Interviewer: What surface does this nanobody cover on its target, a PBECR4 domain-containing protein from Lactobacillaceae?

Designer: A patch of strands, bordered by helical residues and a positively charged loop. The structures are computed, and every effect on binding is a call from a modelled interface, not a measurement.

Interviewer: We number sequentially along each chain. The target is: MAYRINNLNDVDYLKILQDYRQNFAGKVAVITTNYKKLCSFKVSFSEQNLPHLMGWQKVIGKNSSATNIIRLIDNNEFTLANTRKNSEFFRIKDRLLNYNFLHDIFYGKLTNVCIMTSDMKPNKLKLDIVFYHPKDKQRIIVLGLRKRKNTPYFVPTTLHVEKIKNNPYLSRRKTSIKSFKWI

The starting binder is: QVQLQESGGGLVQPGGSLRLSCAASGDFFSVDAVGWYRQAPGHQRELVAVKLSGGIADYTESVKGRFTISRDNARKMVYLQMNSLKPEDTAVYYCNAVNFFGPDGDPDGYDYWGQGTQVTVSS

In silico complex, binder last:
């Protein structure tokens, strides 16, 4: 039923793309919180942002547009097998292994941590909202969202792993999610 | 590249209707959302309506139930049907299209704008 990734052997780029199309692409999540400055916000999912979330542009070489990456995955021409030998693969491995964090946030329990980051200094990744969860005693999984200019939506922008030690996200006000709705 | 050209503005009495059209050229099919914005004199440009490529539409509160955004991919057209017009709807209306991401997954994306069409609601 649900596609699960527990280790690298489970990673299948076509299955990730198909799961994302089925569960995220073209949908909007409406989230309300107990923090006045985040009160209510909307998250829009585009098929075109999946390659960036997975970091696939870093390991494809030429023709790294999201549209081309998606086409090659659909044709079984861009795969884990033919990207593992790329010298940059280490930069995307954690993203692939943690794809299910999208499900944990948007299909899981209301226990995920959400913080406002738009006013952080520094804010090098230019993120407005961050969801994070401990991966282990030393690391967190992070999903970063940006407010898309000229729309009412936040857009998933980064999915990655960071160290816990000295991490500024952990000092931010933690926000409880009050409700979650797909529309 | 996407280029947008609005038409259909004009003068209308309160309670009247008007349909704005936006003709698109270029790579219109790849945009993630289309929308209409408006700007009255002395005000900032504000969202009126947006329609995602997946079909979901969203509206600013003051126009809900009165305005309808639609999109015709075959003709590369975006429309805004405006009913029950009020003097407060007087503004220049801009067609907009966005890509959420740019080339190579650039999270800054692209915004495309038309030149605007004037809508005046006056008794």
């Amino acid at each position: 039923m649900a596609y699960r990734i527990n280790n690298l052997n489970d990673v299948d780029y076509l299955k990730i793309l198909q799961d994302y199309r089925q569960n995220f692409a073209g949908k909007v999540a409406v989230i309300t919180t107990n923090y006045k400055k985040l009160c209510s916000f909307k998250v829009s999912f585009s098929e075109q942002n999946l390659p960036h979330l997975m970091g696939w542009q870093k390991v494809i070489g030429k023709n790294s547009s999201a549209t081309n990456i998606i086409r090659l995955i659909d044709n079984n021409e861009f795969t884990l097998a033919n990207t593992r030998k790329n010298s940059e693969f280490f930069r995307i491995k954690d993203r692939l292994l943690n794809y299910n964090f999208l499900h944990d946030i948007f299909y899981g329990k209301l226990t995920n941590v959400c913080i406002m980051t738009s006013d952080m200094k520094p804010n090098k990744l230019k993120l407005d909202i961050v969801f994070y969860h401990p991966k282990d005693k030393q690391r967190i999984i992070v999903l970063g969202l940006r407010k898309r200019k000229n729309t009412p939506y936040f857009v998933p922008t980064t999915l990655h792993v960071e160290k816990i030690k000295n991490n500024p996200y952990l000092s931010r006000r933690k926000t409880s999610i009050k409700s979650f709705k797909w529309i | 590249q996407v280029q947008l050209q609005e038409s259909g503005g004009g003068l209308v009495q309160p309670g009247g209707s008007l349909r704005l059209s936006c003709a698109a050229s270029g790579d219109f099919f790849s945009v993630d959302a289309v929308g209409w914005y408006r700007q009255a004199p002395g005000h900032q440009r504000e969202l009126v309506a947006v329609k995602l490529s997946g079909g979901i539409a969203d509206y600013t509160e003051s126009v809900k139930g009165r305005f309808t955004i639609s999109r015709d991919n075959a003709r590369k057209m975006v429309y805004l049907q405006m009913n029950s017009l009020k003097p407060e709807d007087t503004a220049v209306y801009y067609c907009n299209a966005v890509n959420f991401f740019g080339p190579d997954g650039d999270p800054d994306g692209y915004d495309y704008w038309g030149q605007g069409t004037q809508v005046t609601v006056s008794s």

What would you expect from N96S with D104P, both in CDR3?

Designer: Weaker binding, likely. Serine gives up a marginal contact with target N150. Proline trades a hydrogen bond to target S64 for packing around it, while binder D111 loses its salt bridge to target K149. Either mutation could be responsible.

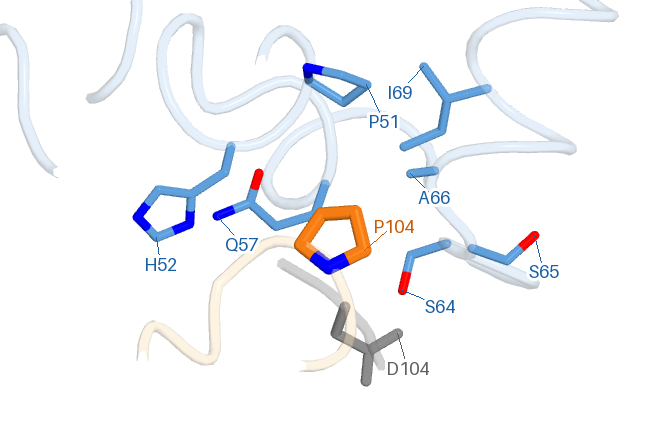
D104P near target Q57, S64, A66 and I69, with the old side chain gray, the new orange and the target blue. In every panel, a dashed line is a polar contact in that particular model; the text follows the consensus of the predictions, so the two can differ.

Interviewer: True or false: I56L in CDR2 with F101K in CDR3 would boost affinity.

Designer: False; predicted affinity falls sharply. I56 packs on target K27, V28 and I183, and F101 on target N49 and H52. The variant has no reliable pose, so its contacts cannot tell us why.

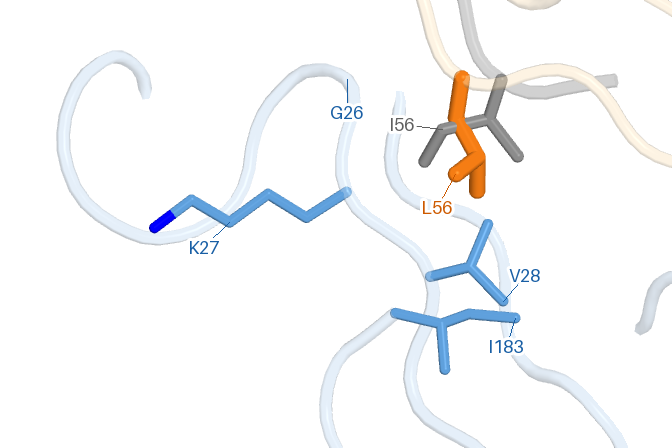
I56L with target G26, K27, V28 and I183.

Interviewer: Is I56V with G105E, in CDR3, enhancing or reducing?

Designer: Expected to be strongly reducing. Valine still packs on target V28 and I183, though not K27. Glutamate loses glycine's backbone hydrogen bond to target H52 and finds no lasting partner, perhaps because that loop suits a flexible residue.

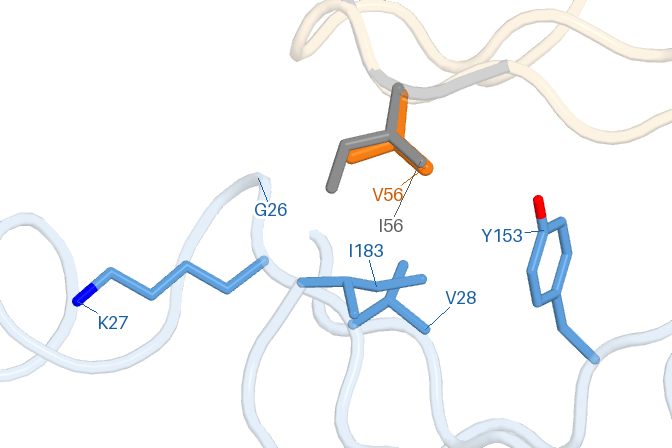
I56V with target K27, V28 and I183.

Interviewer: Does G54L with D58S, both in CDR2, hurt binding?

Designer: Yes, badly, in the prediction. Leucine packs on target G26, which glycine only grazes, but uncharged serine cannot keep the salt bridge to target K42. Binder I56 also loses packing.

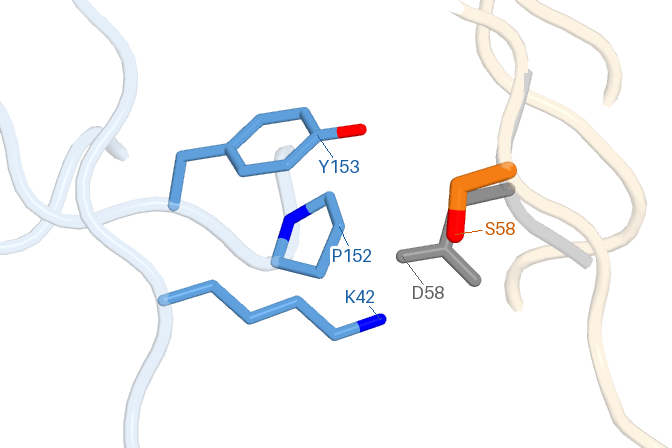
D58S with target K42, P152 and Y153.

Interviewer: How does D104K alone alter the interaction?

Designer: The modelled interaction is enhanced, making this the incumbent. Lysine loses the hydrogen bond to target S64 and only brushes that area, so its own contacts don't explain the gain. The benefit may be indirect: binder F100 gains a backbone hydrogen bond to target R148 and packing on T151.

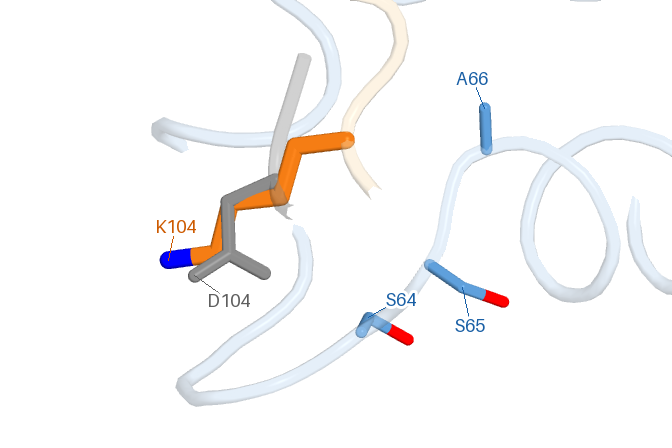
D104K with target S64, S65 and A66.

Interviewer: What would you expect from adding V50I and I56V in CDR2?

Designer: Stronger binding, probably, and both join the incumbent. Isoleucine keeps valine's packing on target P152 and Y153 and also reaches T151, while V56 retains target V28 and I183. Better filling by the extra carbon at 50 is plausible, but neither mutation is isolated.

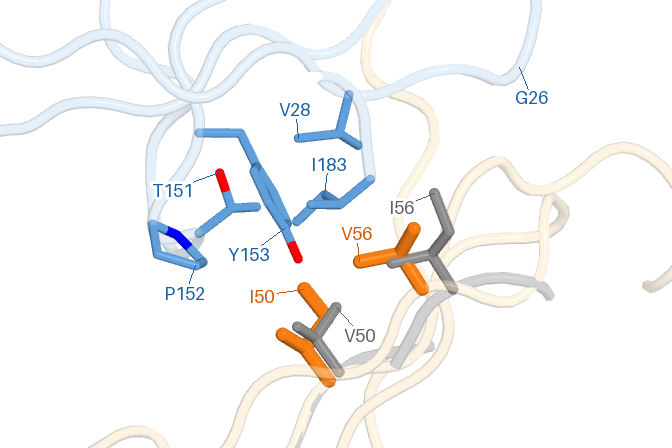
V50I and I56V with target V28, T151, P152, Y153 and I183.

Interviewer: True or false: F100H with D111L, in CDR3, would boost affinity.

Designer: False; computed affinity drops steeply. F100 packs on target S44, R148, T151 and V155, whereas the more polar histidine rests on Q48 instead. Leucine forfeits D111's salt bridge to target R148 and hydrogen bond to N150. Both losses could matter.

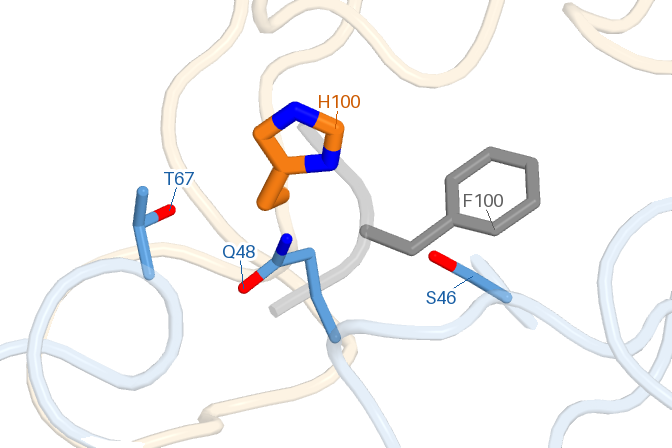
F100H with target S46, Q48 and T67, the old binder overlaid on the new pose.

Interviewer: Is D58E with G105S enhancing or reducing?

Designer: Expected to be reducing. Glutamate preserves the salt bridge to target K42 and hydrogen bond to Y153, although binder I50 loses that tyrosine. Serine packs on target Q57 but drops the backbone hydrogen bond G105 now makes to N49. Keeping the charge at 58 isn't enough in this pairing.

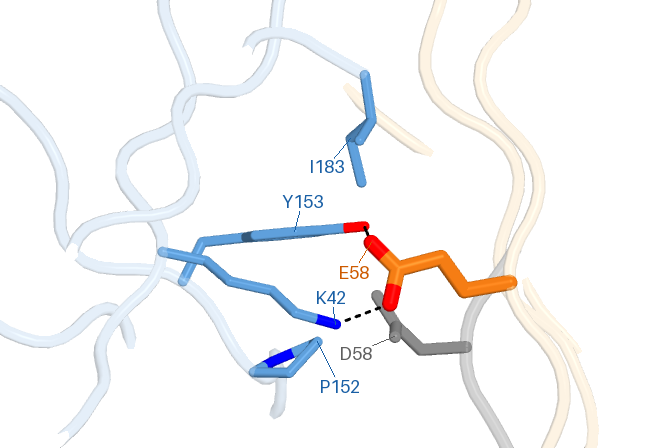
D58E with target K42, P152, Y153 and I183.

Interviewer: Does G54T with P107G, in CDR3, hurt binding?

Designer: No, predicted binding is essentially unchanged, so the incumbent stays. Threonine adds packing on target G26. Glycine surrenders proline's packing on target H52, R146 and T157, but binder D108 and G109 pick up target R148, which may compensate.

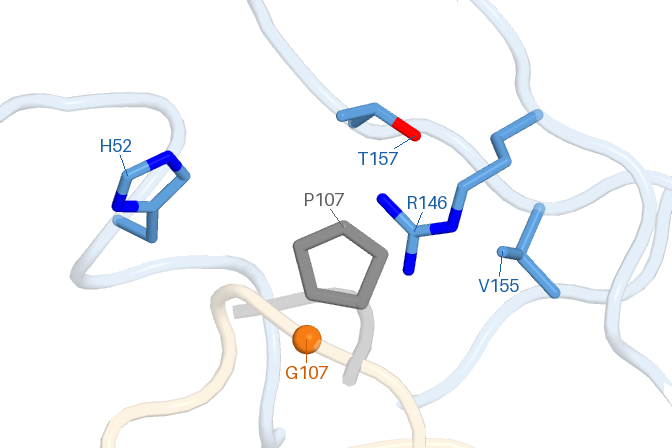
P107G with target H52, R146, V155 and T157.

Interviewer: How does G105D alone alter the interaction?

Designer: It is diminished in the model. Aspartate hydrogen-bonds to target H52 and Q57, but the backbone bond to N49 goes, and binder F100 and F101 each lose some packing. The new bonds apparently don't repay the disturbance to CDR3.

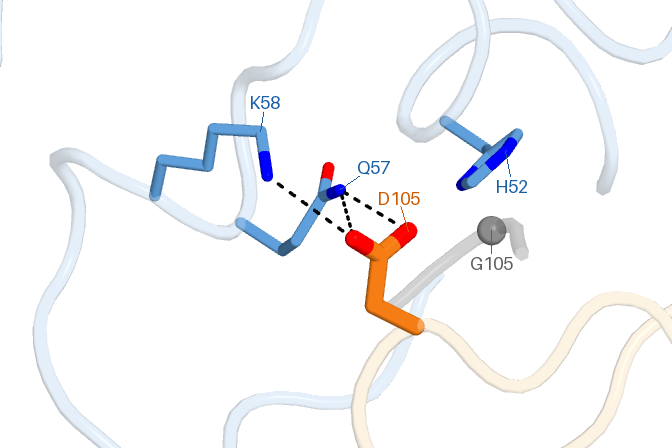
G105D with target H52, Q57 and K58, the old binder overlaid on the new pose.

Interviewer: What would you expect from F100D with P103Q, in CDR3?

Designer: Much weaker binding, likely. Aspartate makes a salt bridge to target R148 and a hydrogen bond to N49, but of the ring's packing only V155 remains. Glutamine loses proline's backbone hydrogen bond with target A66. The pose shifts, and binder L47 and I50 leave target P152.

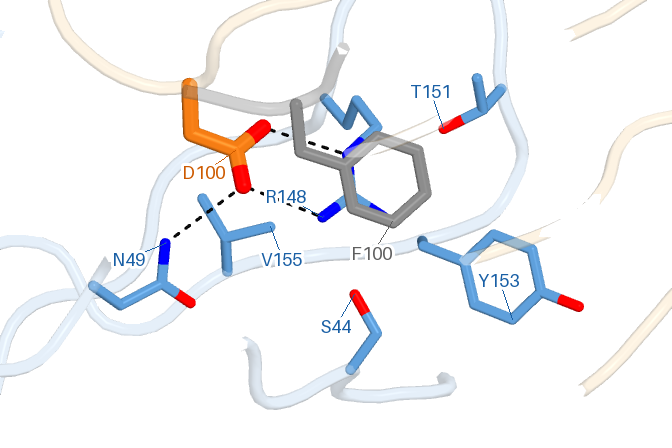
F100D with target S44, N49, R148, T151 and V155.

Interviewer: True or false: D32V in CDR1 with L52F in CDR2 would boost affinity.

Designer: False; predicted affinity goes far down. Valine, like aspartate, only skims target S46. Phenylalanine extends leucine's packing on target Y153 to V28 and S44, but binder I50 and V56 lose contacts. The ring may crowd its neighbours, though D32V could contribute.

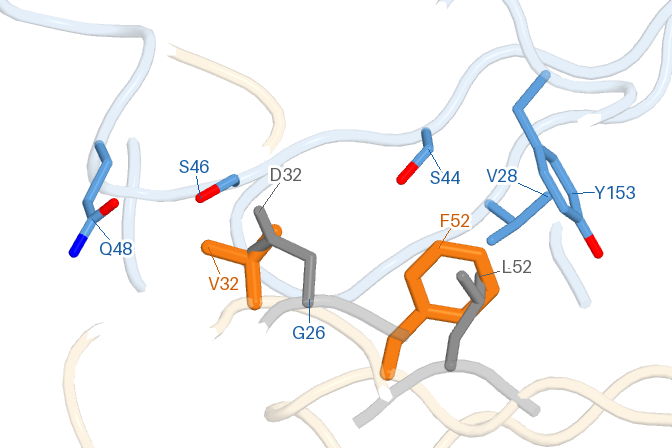
L52F and D32V with target V28, S44, S46, Q48 and Y153.

Interviewer: Is D58V enhancing or reducing?

Designer: Expected to be reducing. Valine can make neither the salt bridge to target K42 nor the hydrogen bond to Y153. As a lone mutation, it is good evidence that this spot prefers a carboxylate.

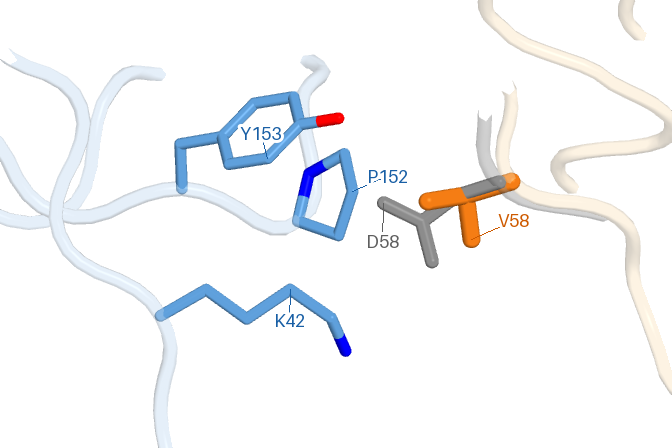
D58V with target K42, P152 and Y153.

Interviewer: Does F101L with D108T, in CDR3, hurt binding?

Designer: Yes, by the prediction it does. Leucine keeps target N49 and adds H52, but loses the ring's contacts with S46 and V155. Threonine gives up the salt bridge to target R146. Their shares can't be separated.

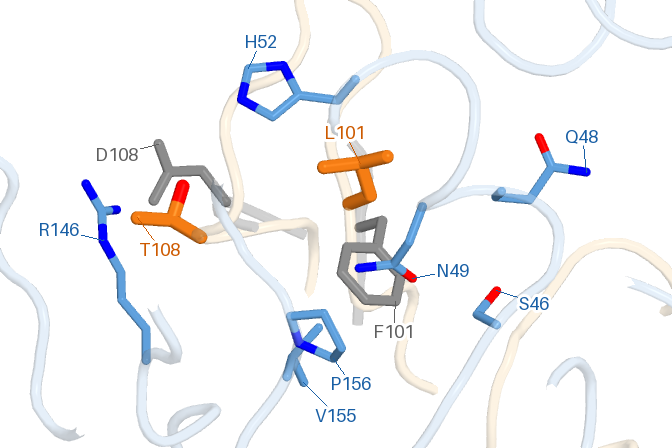
F101L and D108T with target S46, N49, H52, R146 and V155.

Interviewer: How does G54R with G105D alter the interaction?

Designer: The modelled interaction is enhanced, and both are kept. Where glycine only grazes target G26, arginine forms a salt bridge to E47, despite the like-charged R21 nearby. D105 loses the backbone bond to target N49 and has no stable contact. The pose shifts, bringing binder S30 and D32 onto target Q48 and S46. Since G105D alone is unfavorable, I infer that R54 drives the gain, though the two may cooperate.

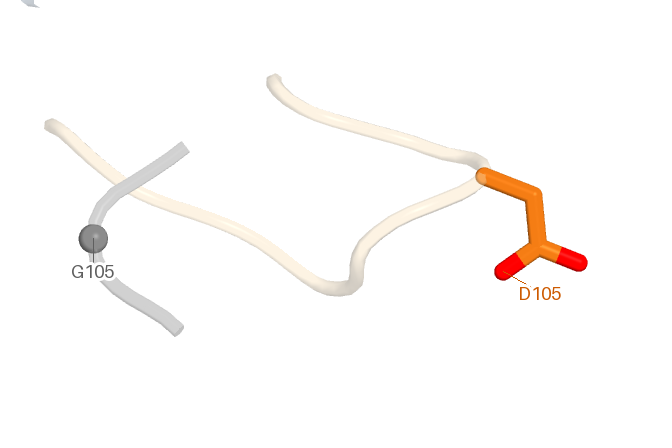
G105D, the old binder overlaid on the new pose, with no target residue near enough to draw.

Interviewer: Which design comes out best overall?

Designer: That one, carrying V50I, G54R, I56V, D104K and G105D. It is predicted to bind far better than the start, with a confidently modelled interface: QVQLQESGGGLVQPGGSLRLSCAASGDFFSVDAVGWYRQAPGHQRELVAIKLSRGVADYTESVKGRFTISRDNARKMVYLQMNSLKPEDTAVYYCNAVNFFGPKDDPDGYDYWGQGTQVTVSS

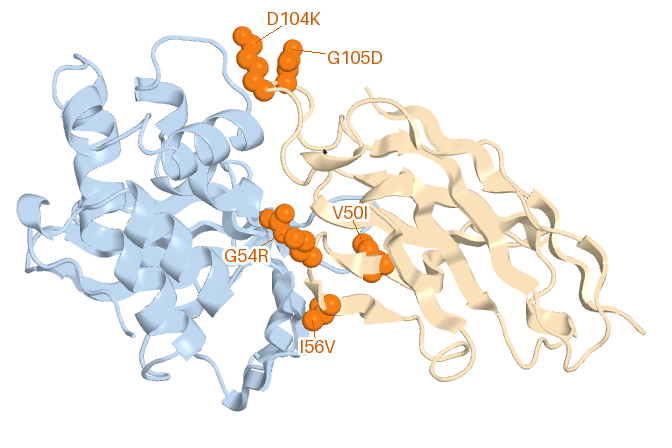
The final complex, target pale blue and binder pale orange, with mutated side chains as orange spheres.

Interviewer: So what does this target want from a binder?

Designer: The predictions favor aliphatic residues at binder 50, 52 and 56, against the target's 151–153 loop and the strand around V28, and phenylalanines at 100 and 101, over target V155 and N49. They favor complementary charges: binder D58 to target K42, R54 to E47, and D108 to R146 and R148, with binder D111 hydrogen-bonding to N150. Lysine is preferred to aspartate at binder 104.

They argue against removing the acid at 58 or introducing D105 by itself. Less certainly, since these come from paired mutations, they discourage polar replacements for either phenylalanine and a bulky ring at 52. A new contact often fails to help when neighbouring residues lose theirs.